User: What is the target?

Expert: It is a head-tail adaptor protein from Brevundimonas, or possibly one domain of it.

User: The target sequence is: MTMADREARMLDAIYRVYGLQALWTPAAAGPVTTPVVRYQTQDDVAGLGQSEILMRSEVLFWRASDEQRPTDPGQGDLVEVTRPSGALFSYRVLSDPRLEPEGLEWRCVVQLLTV

The starting binder, a nanobody, is: QVQLVESGGGPVEAGGSLRLSCAASGRTSDIYLMAWFRQAPGKEREFLSVLSWATGFSSIADSVKGRFTMSRDPAKITVYLQMNGLKPEDTAVYYCAAATKSGSYGNVDEEDYYDWGQGTQVTVSS

Predicted complex (target, then binder):
């Protein structure tokens, strides 16, 4: 079993426990998709003028292998995410998604909508 | 204000099915979320399901997942709760609720919903 196979198996387990069903609606024309995502908060250091600020970002990940992955995801997309409690949270995509270095997951920064 | 009217409740035998409806009227363009709750005698109101009005995407509480589904008909401004495999413990008054664009996000707490229907009784006999 290769290192890549072990990483994929580890992600399988992670998504079984922490994966959340979502609906991804593109801002531009394109198909609506239903990926399984995982959610995290991440602390970042941001330069803002002449100072550094600790920023907490909300991040979604989804598997590159997901048959329901968004086809051309980008800023302004709407992502509706279920929670185990039954709650439904809506996010706007803030950053163009990036493929993680291992090539197994996509990642983007999102903002919770509180309309 | 949004006015909500539930219907479709009634007596049903265990193992049976019912479909509840909730028709919305009034300032319906402000609806962001629609939800179903229930309240059994002597118990607090329990969250069951929430639906995003813009997309029809829904989420179901774990306690009824696999048996209940929520859907909408945007032309009739109506949401539905399809209840299958009903059990005596499902006996309750079922409520429809709405959150407008000025409310909070799709939470499970009843305090996030400002417009409520009168409720419809579901009674499941064994």
């Amino acid at each position: 079993m290769t290192m890549a196979d072990r990483e994929a198996r580890m992600l399988d387990a992670i998504y079984r426990v922490y994966g959340l069903q979502a609906l991804w609606t593109p801002a531009a024309a394109g198909p609506v998709t239903t990926p399984v995502v995982r959610y995290q908060t991440q602390d970042d250091v941001a330069g803002l003028g002449q100072s550094e600020i600790l920023m907490r970002s909300e991040v979604l990940f989804w598997r590159a292998s997901d048959e329901q992955r968004p086809t051309d995801p980008g800023q302004g997309d709407l992502v509706e995410v279920t929670r185990p409690s039954g709650a439904l949270f809506s996010y706007r995509v803030l950053s163009d998604p990036r493929l993680e270095p291992e090539g197994l997951e996509w990642r983007c920064v999102v903002q919770l909508l509180t309309v | 204000q949004v006015q909500l009217v539930e219907s479709g409740g009634g007596p049903v035998e265990a193992g049976g099915s019912l479909r509840l409806s909730c028709a919305a009227s009034g300032r319906t363009s402000d609806i962001y979320l629609m939800a179903w709750f229930r309240q059994a005698p002597g118990k607090e109101r329990e969250f069951l399901s929430v639906l995003s009005w813009a997309t029809g995407f829904s989420s179901i509480a774990d306690s009824v997942k696999g048996r209940f589904t929520m859907s909408r008909d945007p032309a009739k401004i109506t949401v539905y709760l399809q209840m299958n495999g009903l059990k005596p413990e499902d006996t309750a008054v079922y409520y429809c609720a709405a959150a407008t664009k000025s409310g909070s996000y799709g939470n499970v707490d009843e305090e996030d919903y400002y417009d409520w229907g009168q409720g419809t009784q579901v009674t499941v006999s064994s």

Where is the site?

Expert: It spans strands around target Q21 to T25 and L78 to S90, including the P84–S85 loop, plus the tail from L112 to V115. Nanobody numbering is sequential, not by an antibody scheme. Structures and outcomes alike are computer predictions, with nothing measured in a lab. Each round compares one binder mutation with the template, the best design so far.

User: What does K101->I in CDR3 do?

Expert: It gives a poorer predicted binder. K101 only grazes target V115, and with isoleucine the model cannot place the nanobody confidently. So faint a contact does not explain the loss.

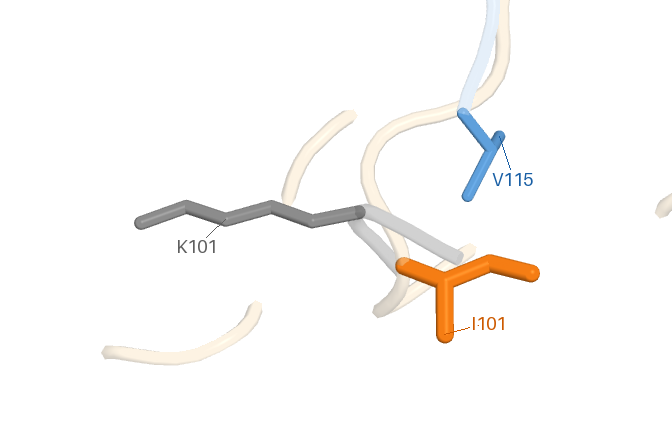
K101->I near target V115, with the old side chain gray, the new one orange and target residues blue. Throughout, dashed lines are the polar contacts of just the one model drawn; the text goes by what most predictions agree on, which may be fewer bonds.

User: And D109->K, further along CDR3?

Expert: The nanobody is far less likely to bind, by the model. D109 has no steady target contact, yet lysine leaves no reliable pose. Reversing the charge may disturb the loop itself.

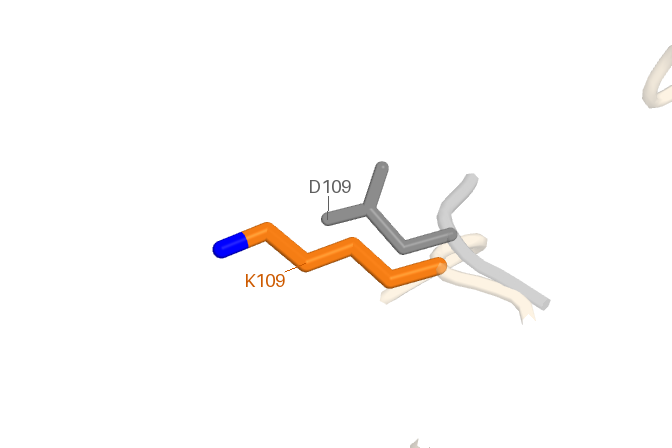
D109->K laid onto the template's pose, with no target residue close enough to draw.

User: What about its neighbor, V108->S?

Expert: It is predicted to bind much more weakly. V108 rests against target A87, while the serine variant has no dependable placement. A small polar side chain probably cannot replace that hydrophobic contact.

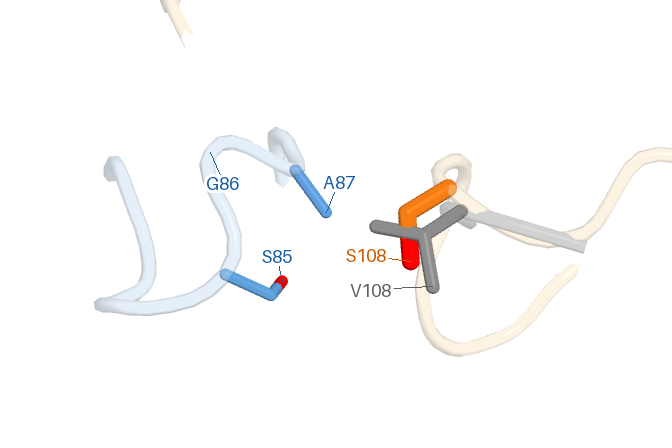
V108->S beside target S85, G86 and A87.

User: How does G103->Y in CDR3 fare?

Expert: Predicted binding is about the same, so the template stays. Tyrosine brushes target T114 and V115 just as glycine does, so the ring adds little. Elsewhere, binder V50 gains packing against target L88, without a net benefit.

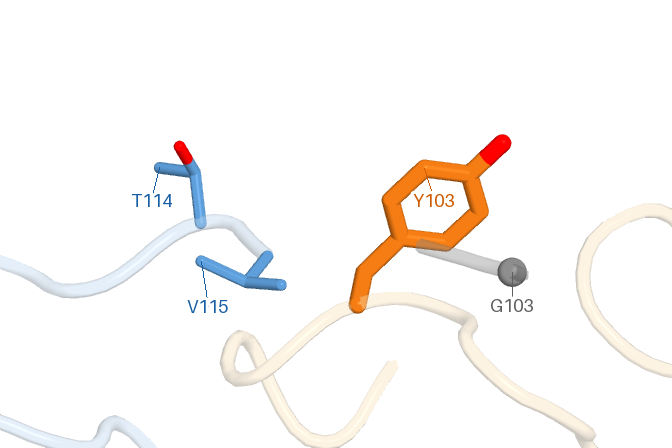
G103->Y near target T114 and V115, with the template laid onto the new pose.

User: And Y32->F in CDR1?

Expert: It is about as likely to bind, by the model, and is not kept. Removing the hydroxyl ends a hydrogen bond to target S90, and phenylalanine makes no steady contact. That bond appears dispensable.

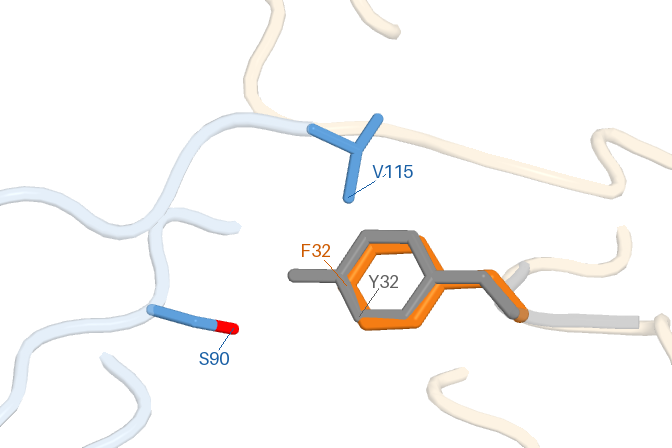
Y32->F with target S90 and V115.

User: What does the same swap do in CDR3, Y105->F?

Expert: This is a poorer predicted binder. Y105 lies against target F89 and L112, but with phenylalanine the pose becomes uncertain. The ring survives, so the hydroxyl seems to matter, though the contacts do not show why.

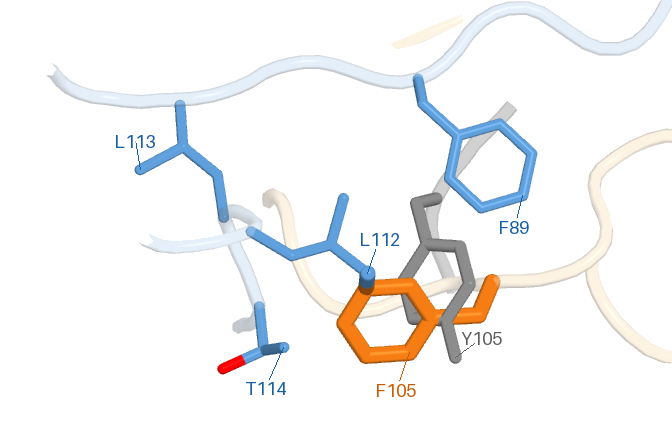
Y105->F with target F89, L112, L113 and T114.

User: What about N107->W in the same loop?

Expert: The model makes it far less likely to bind. N107 just reaches target A87, and tryptophan leaves no convincing complex. Its large ring may not fit beside the target strand.

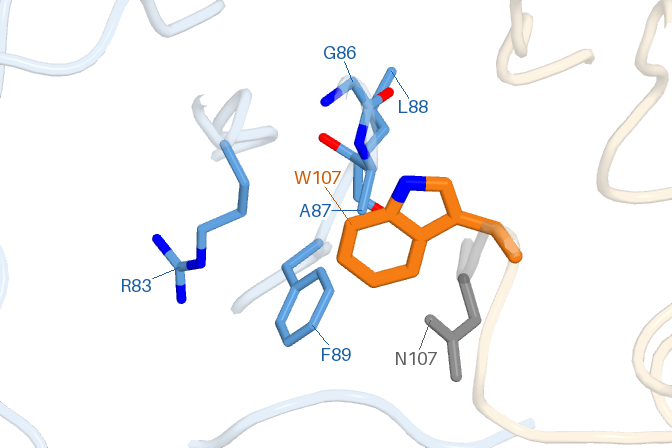
N107->W laid onto the template's pose, beside target A87, L88 and F89.

User: In CDR2, what does S52->D do?

Expert: It is predicted to bind far more weakly. S52 hydrogen-bonds to target E80, and no reliable pose remains with aspartate. Replacing a donor with a negative charge beside glutamate probably turns attraction into repulsion.

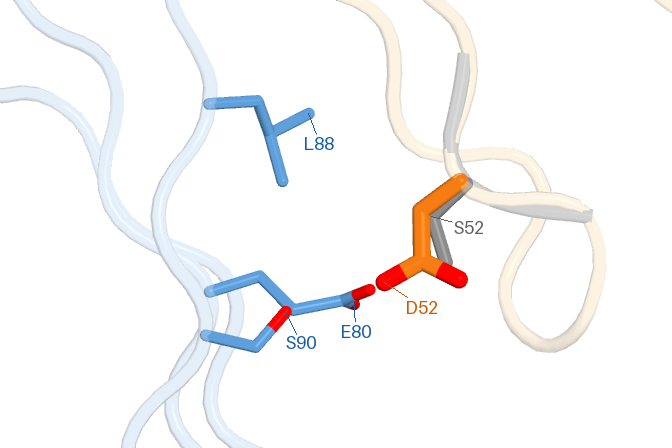
S52->D laid onto the template's pose, near target E80, L88 and S90.

User: How about K101->T?

Expert: It is a better predicted binder and becomes the template. T101 packs against target V115, which lysine only grazed. Binder S102 gains a hydrogen bond to the V115 backbone, while Y105 loses its packing on target F89. Isoleucine is also branched and fared worse, so threonine's smaller size or hydroxyl may be what suits this spot.

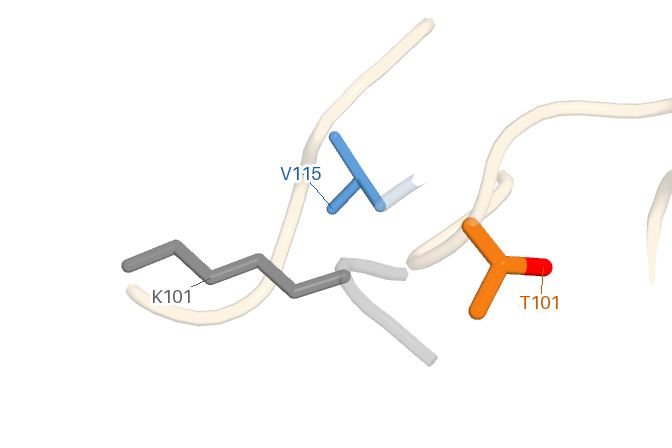
K101->T beside target V115, with the previous template laid onto the new pose.

User: And next door, S102->Y?

Expert: The nanobody is predicted to bind more tightly, and the template now carries T101 and Y102. Serine's hydrogen bonds to the target V115 backbone give way to a ring lying across S90, L113 and T114. Binder N107 gains a hydrogen bond to the target L88 backbone, and Y32 loses its bond to S90. Broader packing plausibly outweighs the lost bonds.

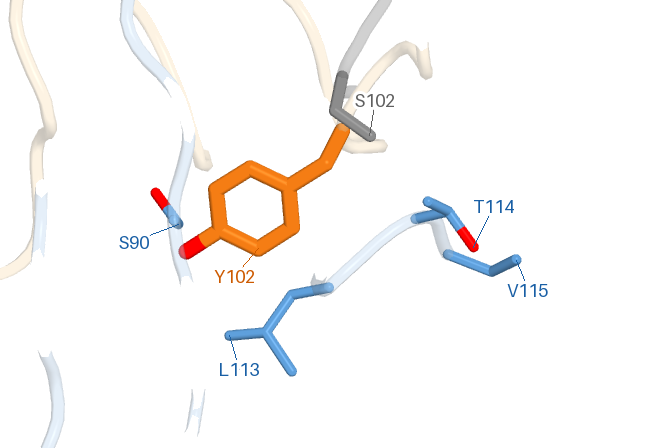
S102->Y with target S90, L113, T114 and V115.

User: What does S58->I in CDR2 do?

Expert: It makes a much poorer predicted binder. S58 lightly touches target T82 and L88, and isoleucine keeps only the faint L88 contact. That hardly explains the drop, though a bulky branched residue might shift its neighbors.

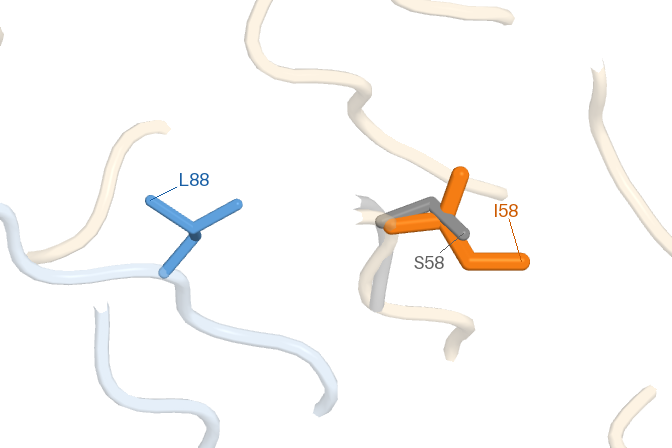
S58->I near target L88.

User: And T55->V, also in CDR2?

Expert: It is much less likely to bind, by the model. T55 packs against target L23 and E80 and hydrogen-bonds to E80, whereas the valine variant finds no settled pose. Valine has nearly the same shape, which points to the missing hydroxyl.

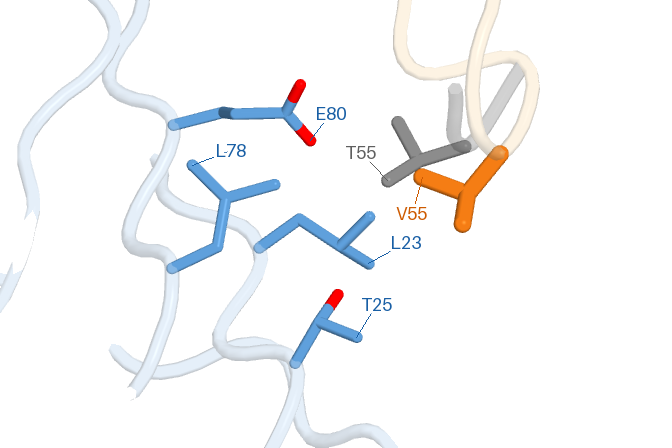
T55->V laid onto the template's pose, with target L23, T25, L78 and E80.

User: What about G103->S?

Expert: It is predicted to bind more weakly. G103 now skims target L113, and serine has no steady contact, although binder F57 gains packing on target Q21. Tyrosine was tolerated here on the earlier template, so size alone is an unlikely cause, and the contacts leave the reason open.

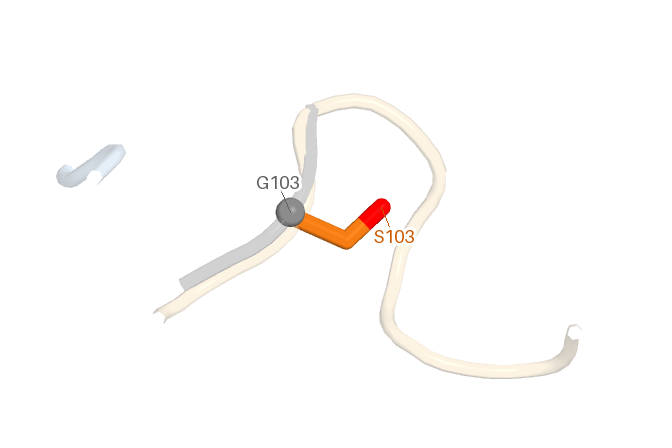
G103->S, with no target residue close enough to draw.

User: How does S59->N in CDR2 fare?

Expert: It is more likely to bind, by the model, and joins the template. S59 packs against target T82, G86 and L88 and hydrogen-bonds to the G86 backbone. Asparagine gives up the L88 contact but bonds to the backbones of R83, G86 and A87. Binder F57 gains packing on target L88, and framework K65 bonds to the P84 backbone. The longer amide, both donor and acceptor, seems well matched to this turn.

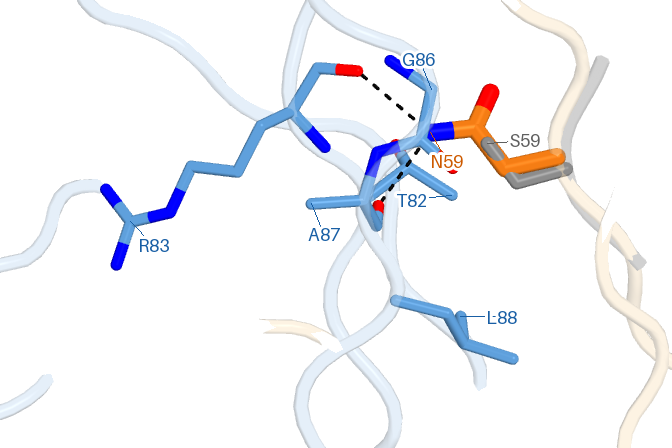
S59->N with target T82, R83, G86, A87 and L88.

User: Back in CDR3, what does N107->L do?

Expert: The result is a far poorer predicted binder. N107 hydrogen-bonds to the target L88 backbone, and with leucine the model loses confidence in the complex. Leucine is similar in size but lacks the amide. Together with the tryptophan result, this suggests a need for a compact polar side chain.

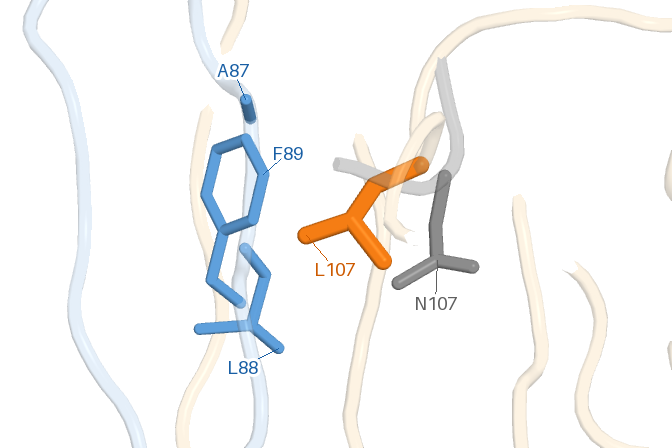
N107->L laid onto the template's pose, beside target A87, L88 and F89.

User: And G106->I?

Expert: It is predicted to bind much more weakly. G106 forms a backbone-to-backbone hydrogen bond with target L88, and isoleucine leaves no trustworthy pose. Glycine probably allows a close approach or backbone shape that a branched residue prevents.

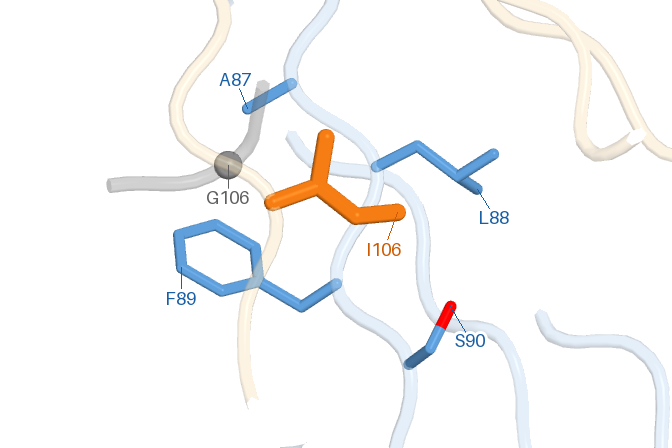
G106->I laid onto the template's pose, with target A87, L88, F89 and S90.

User: What about N59->W?

Expert: By the model, it is far less likely to bind. N59 fits against target T82 and G86 and bonds to the turn's backbone, while the tryptophan variant cannot be placed reliably. The ring is probably too large and cannot reproduce the amide's bonds.

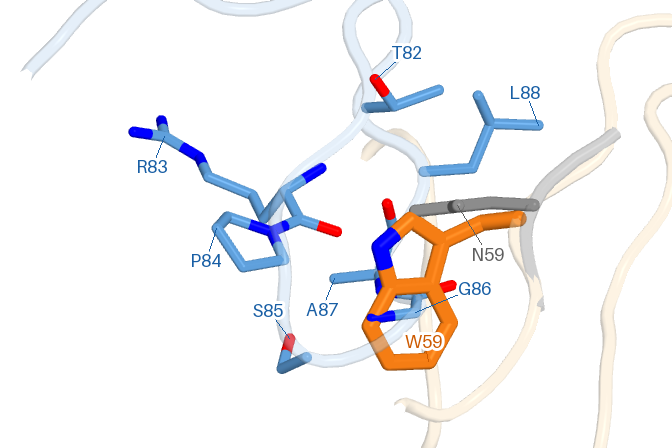
N59->W laid onto the template's pose, beside target T82 through L88.

User: Which design is best overall?

Expert: The template carrying K101->T, S102->Y and S59->N is a far better predicted binder than the start, with a confidently modelled interface.

Its sequence is: QVQLVESGGGPVEAGGSLRLSCAASGRTSDIYLMAWFRQAPGKEREFLSVLSWATGFSNIADSVKGRFTMSRDPAKITVYLQMNGLKPEDTAVYYCAAATTYGSYGNVDEEDYYDWGQGTQVTVSS

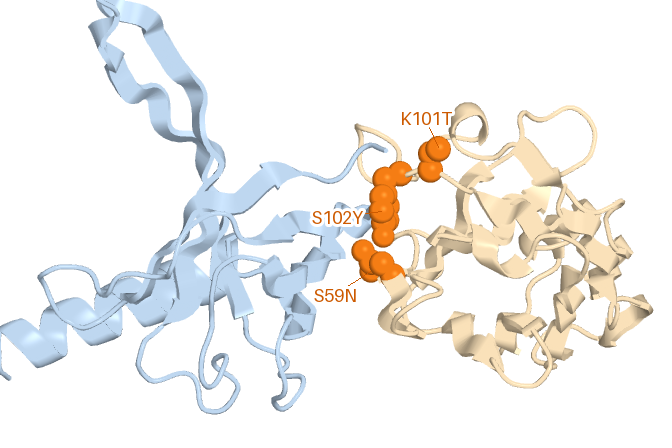
The final complex, with the target pale blue, the binder pale orange and side chains that differ from the start as orange spheres.

User: What does this target want from a binder?

Expert: In CDR2, the predictions favor hydroxyls at binder 52 and 55 for target E80, and asparagine at 59 for the backbone of R83, G86 and A87. In CDR3, they favor threonine at 101 and tyrosine at 102 near the target's tail, glycine at 106 and asparagine at 107 for the L88 backbone, and hydrophobic valine at 108 against A87.

Binder F57 also spreads across target Q21 to L23, E80, T82 and L88, with support from F47, V50 and K65, though none of these four is tested by mutation.

The predictions argue against negative charge facing E80, bulky hydrophobic replacements at binder 58, 59, 106 or 107, isoleucine at 101 and serine at 103. They also favor keeping Y105 and D109, even though neither makes a steady target contact in the final model.